The target was GTP-dependent dephospho-CoA kinase from Sulfolobus acidocaldarius.

Target sequence: MPRSLRAELSKPYGVLFINENKLKQFLINKSNSRLITVGDVVTQTILKFHIKPFLAIVDGKTKRKLVKENFGQFEYIKVKNEPGLIRLSTIREIKDILVHNENDKILMVDGEEDLLVIPVVIYGNFGDIIIYGQPNAGVVVTLNNDFLKRRVLEIFKKFQVTSC

Starting binder sequence: MKKKKIYVLKQGKPTKKSSSIADLMKSLGVDPNDPNVSIETMIDFLSLLIDQLDDDQTDEEQQQAFKNLKKSFKEMLKQ

Folding the sequences together gives this model.
């Protein structure tokens, strides 16, 4: 994930958690919100708390453990997303899940998943809880809202539309 | 027979073969830098874009997809 985008997502609308117990305590009180995780490590952490995300987006590098430990709890959907870009077809899949409220999904990304936080913010609902990792720092928790969507769209609108 | 063509969004500067999302919107009559442009309008354009640009389009289907995108966006703005 680009450093400028991580900084924007962690400002007043995101909270950095270093302590796992404080993160767990925060999330237990949010049972009425959809929980979306982006990244293998944060997804494993949330599942360790016995908290079931509405949607988990993972790159599948630890696919065997995720599937074995959570067999029958999730529907697994495979998509591609090459490093450093966002496939339009992958955005469409994320949009369909979020807009149609399709719970209990693990999106298995062949490639890199970190930029997929962008479509999660854009197509997610007000009040969705979006969780992703900052390497060597902790776990960022972001509460989705229109102000955050605007900030993300200001960055995203500069992305180039191309075919390859 | 033909290699699958994919559509992607990536950071970088405009080229003769690429336009930013913002440039496409502006070319269709909506400047996304105008503070009066709502987030709904920007999201609706992105939704039309991902609906029209498919991974397996021929050059002719691609040209038609951009024509459909233009038509659909203009119709949406009249509402």
């Amino acid at each position: 994930m680009p450093r400028s985008l991580r900084a924007e997502l962690s400002k007043p609308y995101g909270v950095l958690f270093i302590n796992e117990n404080k993160l767990k305590q925060f999330l237990i009180n949010k049972s009425n919100s959809r929980l979306i995780t982006v990244g293998d490590v944060v997804t494993q952490t949330i599942l360790k708390f016995h908290i079931k995300p509405f949607l988990a987006i993972v790159d599948g590098k630890t696919k065997r453990k995720l599937v074995k430990e959570n067999f029958g709890q999730f529907e697994y959907i495979k998509v591609k997303n090459e490093p450093g870009l966002i496939r339009l077809s992958t955005i469409r899949e994320i949009k369909d899940i979020l807009v149609h409220n399709e719970n209990d999904k693990i999106l298995m990304v062949d490639g890199e998943e970190d930029l997929l936080v962008i479509p999660v913010v854009i197509y997610g609902n007000f009040g969705d809880i979006i969780i992703y990792g900052q390497p060597n720092a902790g776990v960022v928790v972001t509460l989705n809202n229109d102000f955050l969507k605007r900030r993300v769209l200001e960055i995203f609108k500069k992305f180039q539309v191309t075919s390859c | 027979m033909k290699k699958k063509k994919i559509y992607v969004l990536k950071q970088g500067k405009p080229t003769k073969k690429s336009s930013s999302i913002a440039d496409l919107m502006k070319s269709l009559g909506v400047d996304p830098n105008d503070p009066n442009v709502s987030i709904e309008t920007m999201i609706d354009f992105l939704s039309l874009l991902i609906d029209q640009l498919d991974d397996d389009q021929t050059d002719e289907e691609q040209q038609q997809a951009f024509k459909n995108l233009k038509k659909s966006f203009k119709e949406m703005l009249k509402q």

All structures and outcomes were computed, not measured, with each effect judged from a predicted interface.

## Variant 1

The first variant combined L9M/S18A/A22E/I43Y. Binder Leu9 had lain against target Leu88, Phe156, Phe159 and Val161, and binder Ile43 against target Ile122, Tyr123 and Leu153. So edited, the binder was predicted to bind less strongly than the starting design. Although Met9 reached target Ile91 and Glu22 paired with target Lys158, Tyr43 lost target Leu153, perhaps because its ring fitted that patch poorly.

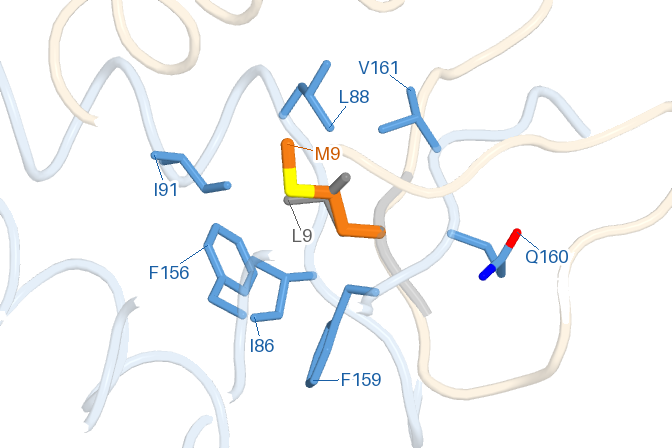
L9M beside target Leu88, Ile91 and Phe156, with the old side chain gray, the new one orange and target residues blue. Dashes in these pictures mark polar contacts in a single prediction; the text follows the consensus of the predictions, so the two can differ.

## Variant 2

Before S18M/S47W/I50D, binder Ser47 hydrogen-bonded to target Tyr123, and binder Ile50 nestled among target Leu88, Ile91, Arg92 and Lys95. For this variant, predicted affinity declined sharply. Trp47 met target Leu88, Ser89 and Arg92 instead, while Asp50 found no lasting partner. A carboxylate was probably ill suited to the nonpolar surface that isoleucine had covered.

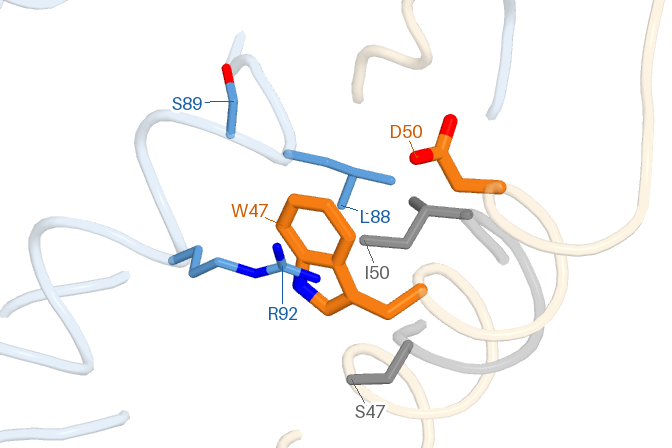
S47W/I50D near target Leu88, Ser89 and Arg92, with the old binder overlaid on the new pose.

## Variant 3

Y7F/D23N/L53I altered two binder residues touching target Leu88, Tyr7 and Leu53, along with the noncontacting Asp23. In the model, this binder held on about as well as the starting design. Phe7 and Ile53 both stayed against target Leu88, suggesting that similar hydrophobic side chains could do the same job.

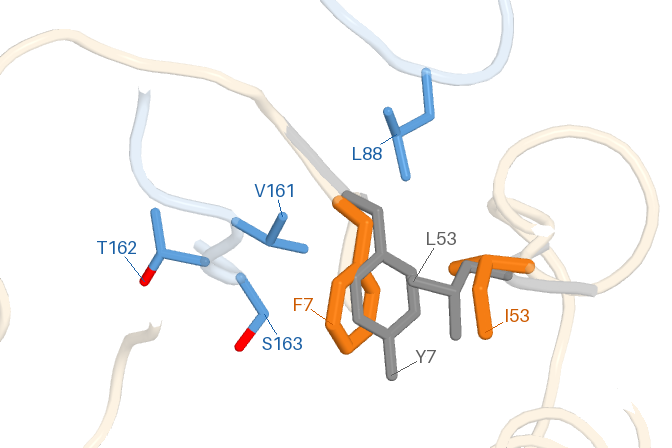
Y7F/L53I near target Leu88, Thr162 and Ser163.

## Variant 4

Next came K17W/S20L/I21Y. Binder Ser20 had touched target Lys158, and binder Ile21 had made backbone hydrogen bonds with target Lys157 and Phe159. The computed effect was a much looser hold. Leu20 and Tyr21 gave up those contacts and settled on target Val161, so the start of the binder's first helix had probably lost its anchorage.

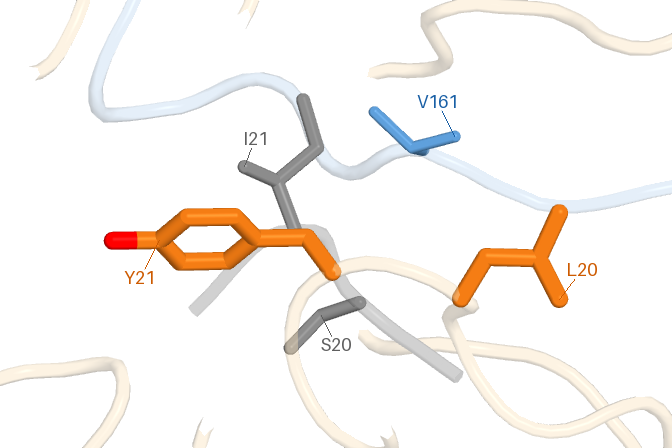
S20L/I21Y near target Val161, with the old binder overlaid on the new pose.

## Variant 5

I6E/K10M/L46K removed binder Ile6 from target Arg87 and Cys164, Lys10 from target Leu85 and Thr162, and Leu46 from target Ile122, Tyr123 and Phe156. Judged against the starting design, the predicted hold was far looser. No reliable binding arrangement emerged, so contacts could not explain the result, though burying a lysine in a hydrophobic patch would plausibly be costly.

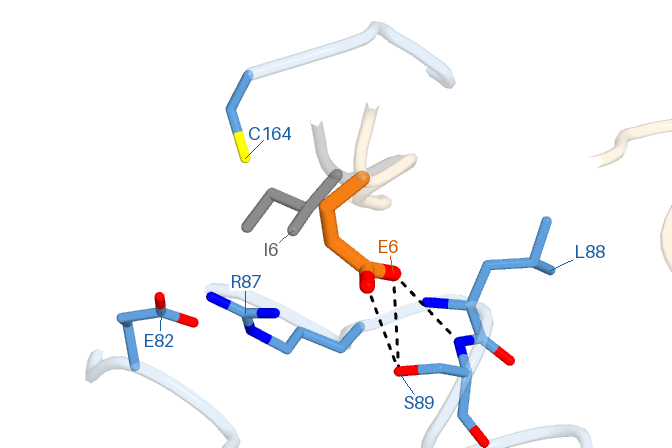
I6E with target Glu82, Arg87 and Cys164.

## Variant 6

Before K10E/G12Y/I50Q/L53Y, the backbone of binder Gly12 bonded to target Gln160, and binder Ile50 and Leu53 both covered target Leu88. Predicted binding became neither stronger nor weaker. Tyr12 lost its bond, but Gln50 kept most of the packing and hydrogen-bonded to target Tyr123. Gains and losses may have cancelled.

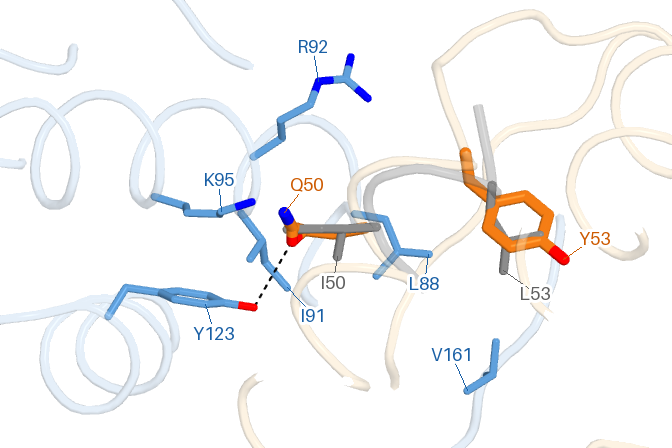
I50Q/L53Y near target Leu88, Arg92 and Tyr123.

## Variant 7

L9A/N33D/L46I replaced two binder leucines bordering target Phe156, plus Asn33, which hydrogen-bonded to target Lys157. With these replacements the binder was predicted to bind more strongly, and it became the best design so far. Asp33 formed a salt bridge with that lysine despite nearby target Glu154, while Ala9 and Ile46 kept target Phe156 but shed other contacts. The charge pair may have helped, although no replacement was tested alone.

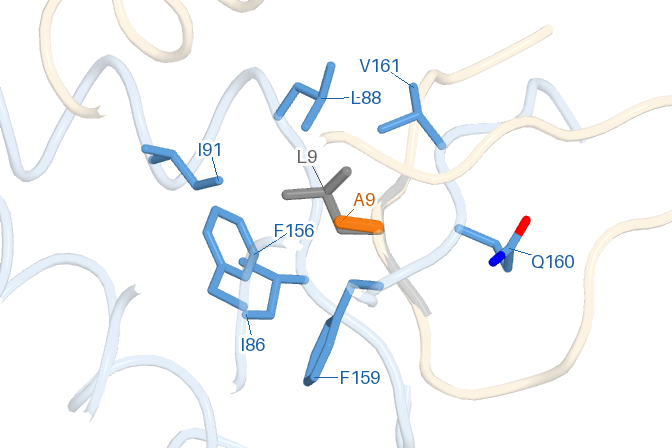
L9A near target Ile86, Phe156 and Phe159.

## Variant 8

In the new design, A9W/S20H/I46Y enlarged binder Ala9 and Ile46, both on target Phe156, and Ser20, beside target Lys158. Modelled affinity held steady. The binder shifted: Trp9 added target Leu88, Ile91 and Val161, Tyr46 moved to target Val161, and His20 came away. Repositioning apparently accommodated the bulk without net benefit.

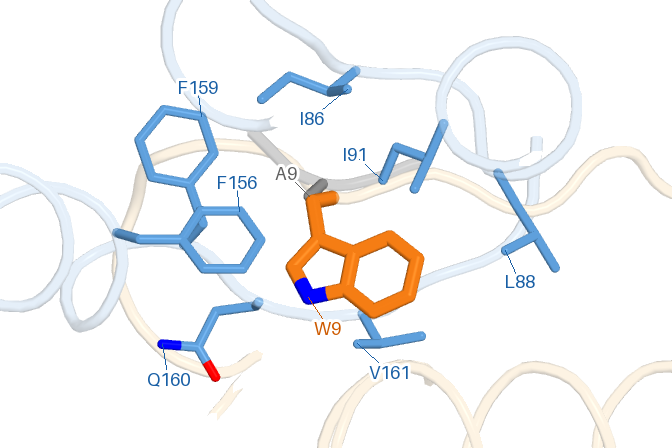
A9W near target Leu88, Ile91, Phe156 and Val161.

## Variant 9

I6Y/S19H/V37Y changed binder residues whose backbones bonded to target Cys164, Val161 and Arg150, respectively. The resulting binder was predicted to stick less well than the best design so far. Those bonds survived, and Tyr6 added one to target Glu82. However, binder Ser20 and Ile21 lost hydrogen bonds to target Gln160 and Phe159, which may have outweighed the addition.

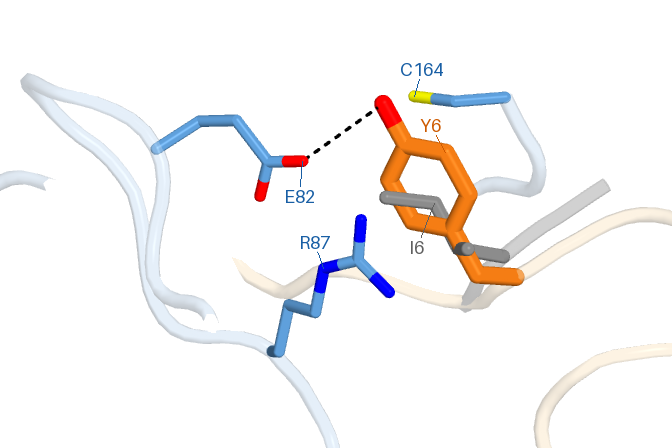
I6Y near target Glu82, Arg87 and Cys164.

## Variant 10

Y7W/S19K/I50V/D54A followed. Binder Tyr7 had touched target Leu88 and Ser163, Ile50 had covered target Leu88, Ile91 and Arg92, and Asp54 had paired with that arginine. The computed effect was a slightly tighter hold, and all four replacements were kept. Trp7 extended onto target Val161 and Thr162, Val50 preserved the packing, and Ala54 lost the salt bridge. The broader ring was one possible contributor.

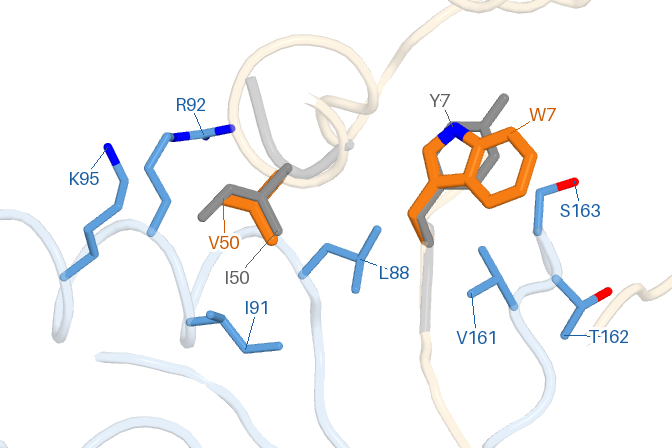
Y7W/I50V near target Leu88, Arg92, Val161 and Thr162.

## Variant 11

Of the binder residues replaced in D44N/S47D/Q62E/L77M, only Ser47 had appreciable contact, with target Tyr123. Against the best design so far, the predicted hold was neither firmer nor looser. Asp47 exchanged a side-chain hydrogen bond for a salt bridge with target Lys95, seemingly an even trade.

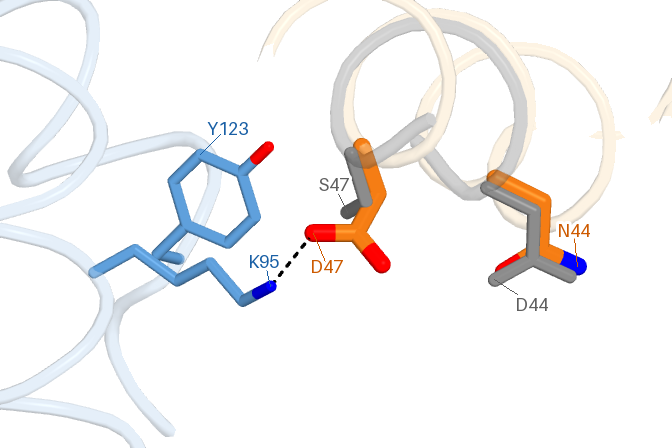
S47D/D44N with target Lys95 and Tyr123.

## Variant 12

I6Y/A9S/I21W revisited binder Ile6, on target Arg87, and binder Ala9 and Ile21, both on target Phe156. The expected effect on binding was negligible. Tyr6 and Ser9 hydrogen-bonded to target Glu82 and Gln160, respectively, while Trp21 reached target Leu88. Unlike the earlier Tyr21, it retained its backbone bonds, perhaps explaining why this ring was tolerated.

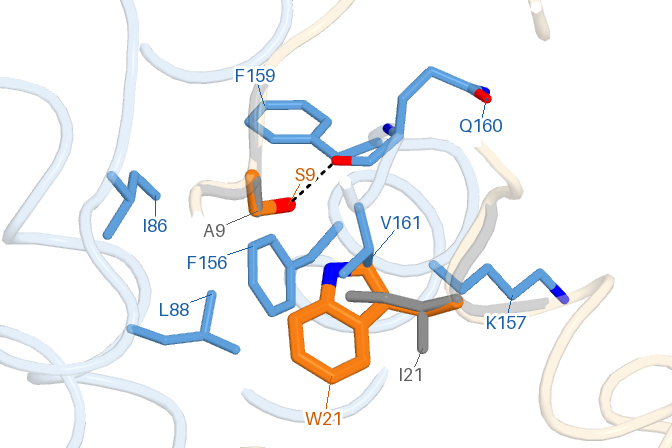
I21W/A9S near target Leu88, Phe156, Lys157 and Gln160.

## Variant 13

Before K13N/K17L/A22Q, binder Lys13 only grazed the target, while the backbones of Lys17 and Ala22 bonded to target Thr162 and Lys157. The edited binder was predicted to bind about as strongly as the best design so far. Both bonds persisted, presumably because they depended little on the side chains.

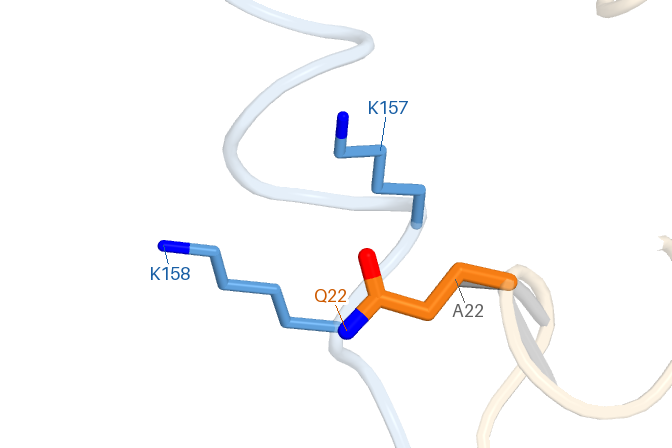
A22Q near target Lys157 and Lys158.

## Variant 14

W7F/Q11G/L53I replaced binder Trp7, spanning target Leu88 and Val161 to Ser163; Gln11, on target Pro2 and Phe159; and Leu53, on target Leu88. Predicted affinity declined. Ile53 kept its contact, but Phe7 lost target Val161 and Thr162, and Gly11 hardly reached the target. Reduced coverage was a likely cause.

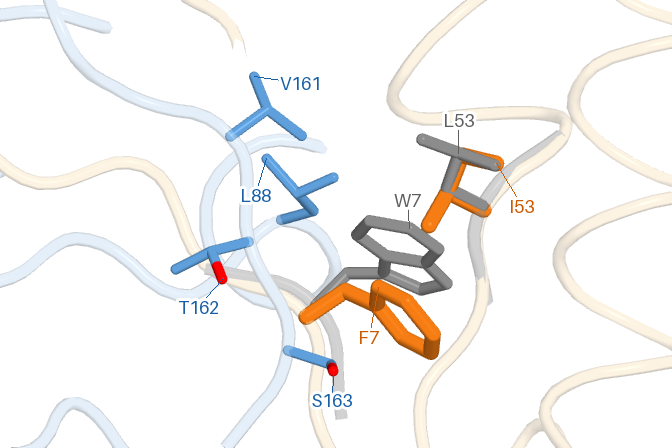
W7F/L53I with target Leu88, Val161, Thr162 and Ser163.

## Variant 15

I6T/A9P/D56V altered the noncontacting Asp56 and two binder strand residues, Ile6 and Ala9, backbone-paired with target Cys164 and Ile86. In the model, this binder held on less well than the best design so far. Both pairings remained, but binder Trp7 lost its backbone bond and packing with target Leu88. Proline's constrained backbone may have distorted the strand.

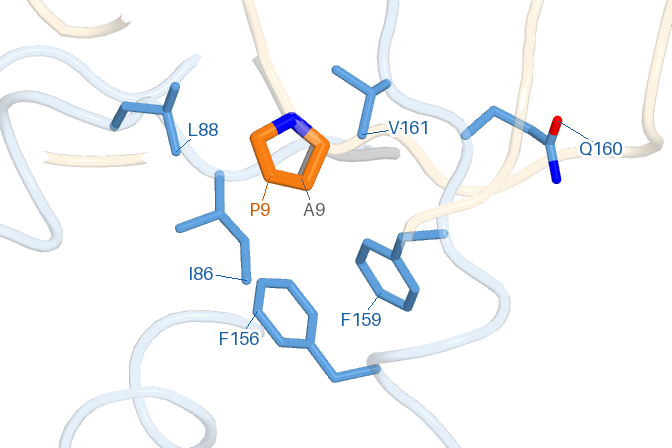
A9P near target Ile86, Leu88, Phe156 and Phe159.

## Variant 16

D56V/Q62E/Q63E involved binder residues with no stable target contact, although Gln62 brushed target Ser163. The predicted hold became slightly tighter, and the replacements were kept. None of the new side chains engaged the target. Binder Ala54 gained contact with target Leu88, but the contacts offered no clear explanation.

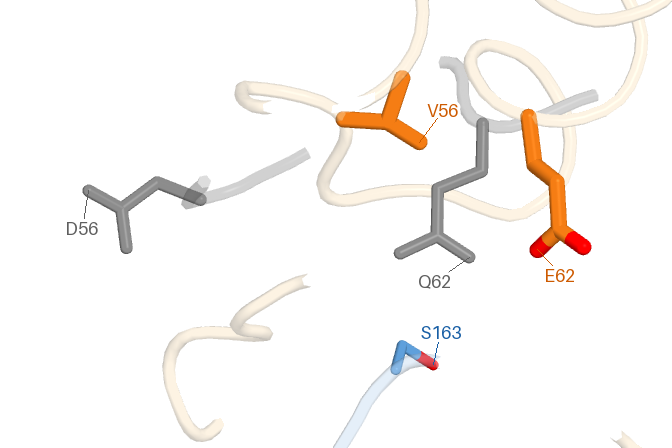
Q62E/D56V with target Ser163.

## What the predictions favored

Variant 16 was the best design overall, also carrying the replacements of variants 7 and 10. It was predicted to bind far more strongly than the starting design, through a confidently modelled interface.

Final binder sequence: MKKKKIWVAKQGKPTKKSKSIADLMKSLGVDPDDPNVSIETMIDFISLLVDQLADVQTDEEEEQAFKNLKKSFKEMLKQ

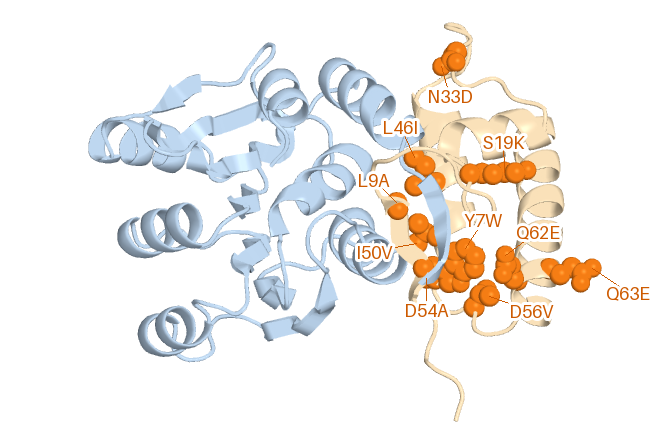
The final complex, with the target pale blue, the binder pale orange and side chains differing from the start as orange spheres.

The predictions favored a binder strand, residues 6 to 10, hydrogen-bonded to target Ile86 and Leu88 on one side and Gln160, Thr162 and Cys164 on the other. A broad tryptophan ring suited binder position 7, and alanine sufficed at 9, where serine and tryptophan were also tolerated. Backbone bonds from binder residues 19 to 22 formed a second anchor, with isoleucine or tryptophan at 21.

Along the binder's second helix, the favored side chains were aliphatic at 39, 43, 46 and 50, covering the surface around target Leu153, Ile122, Phe156 and Leu88. Aspartate at binder position 33 complemented target Lys157, and serine or aspartate served at 47.

The predictions disfavored variants with charge at binder position 46 or 50, large rings at 43 or 47, proline in the strand, or disrupted backbone bonds around position 21. Because replacements always came in groups, each of these preferences remained an inference.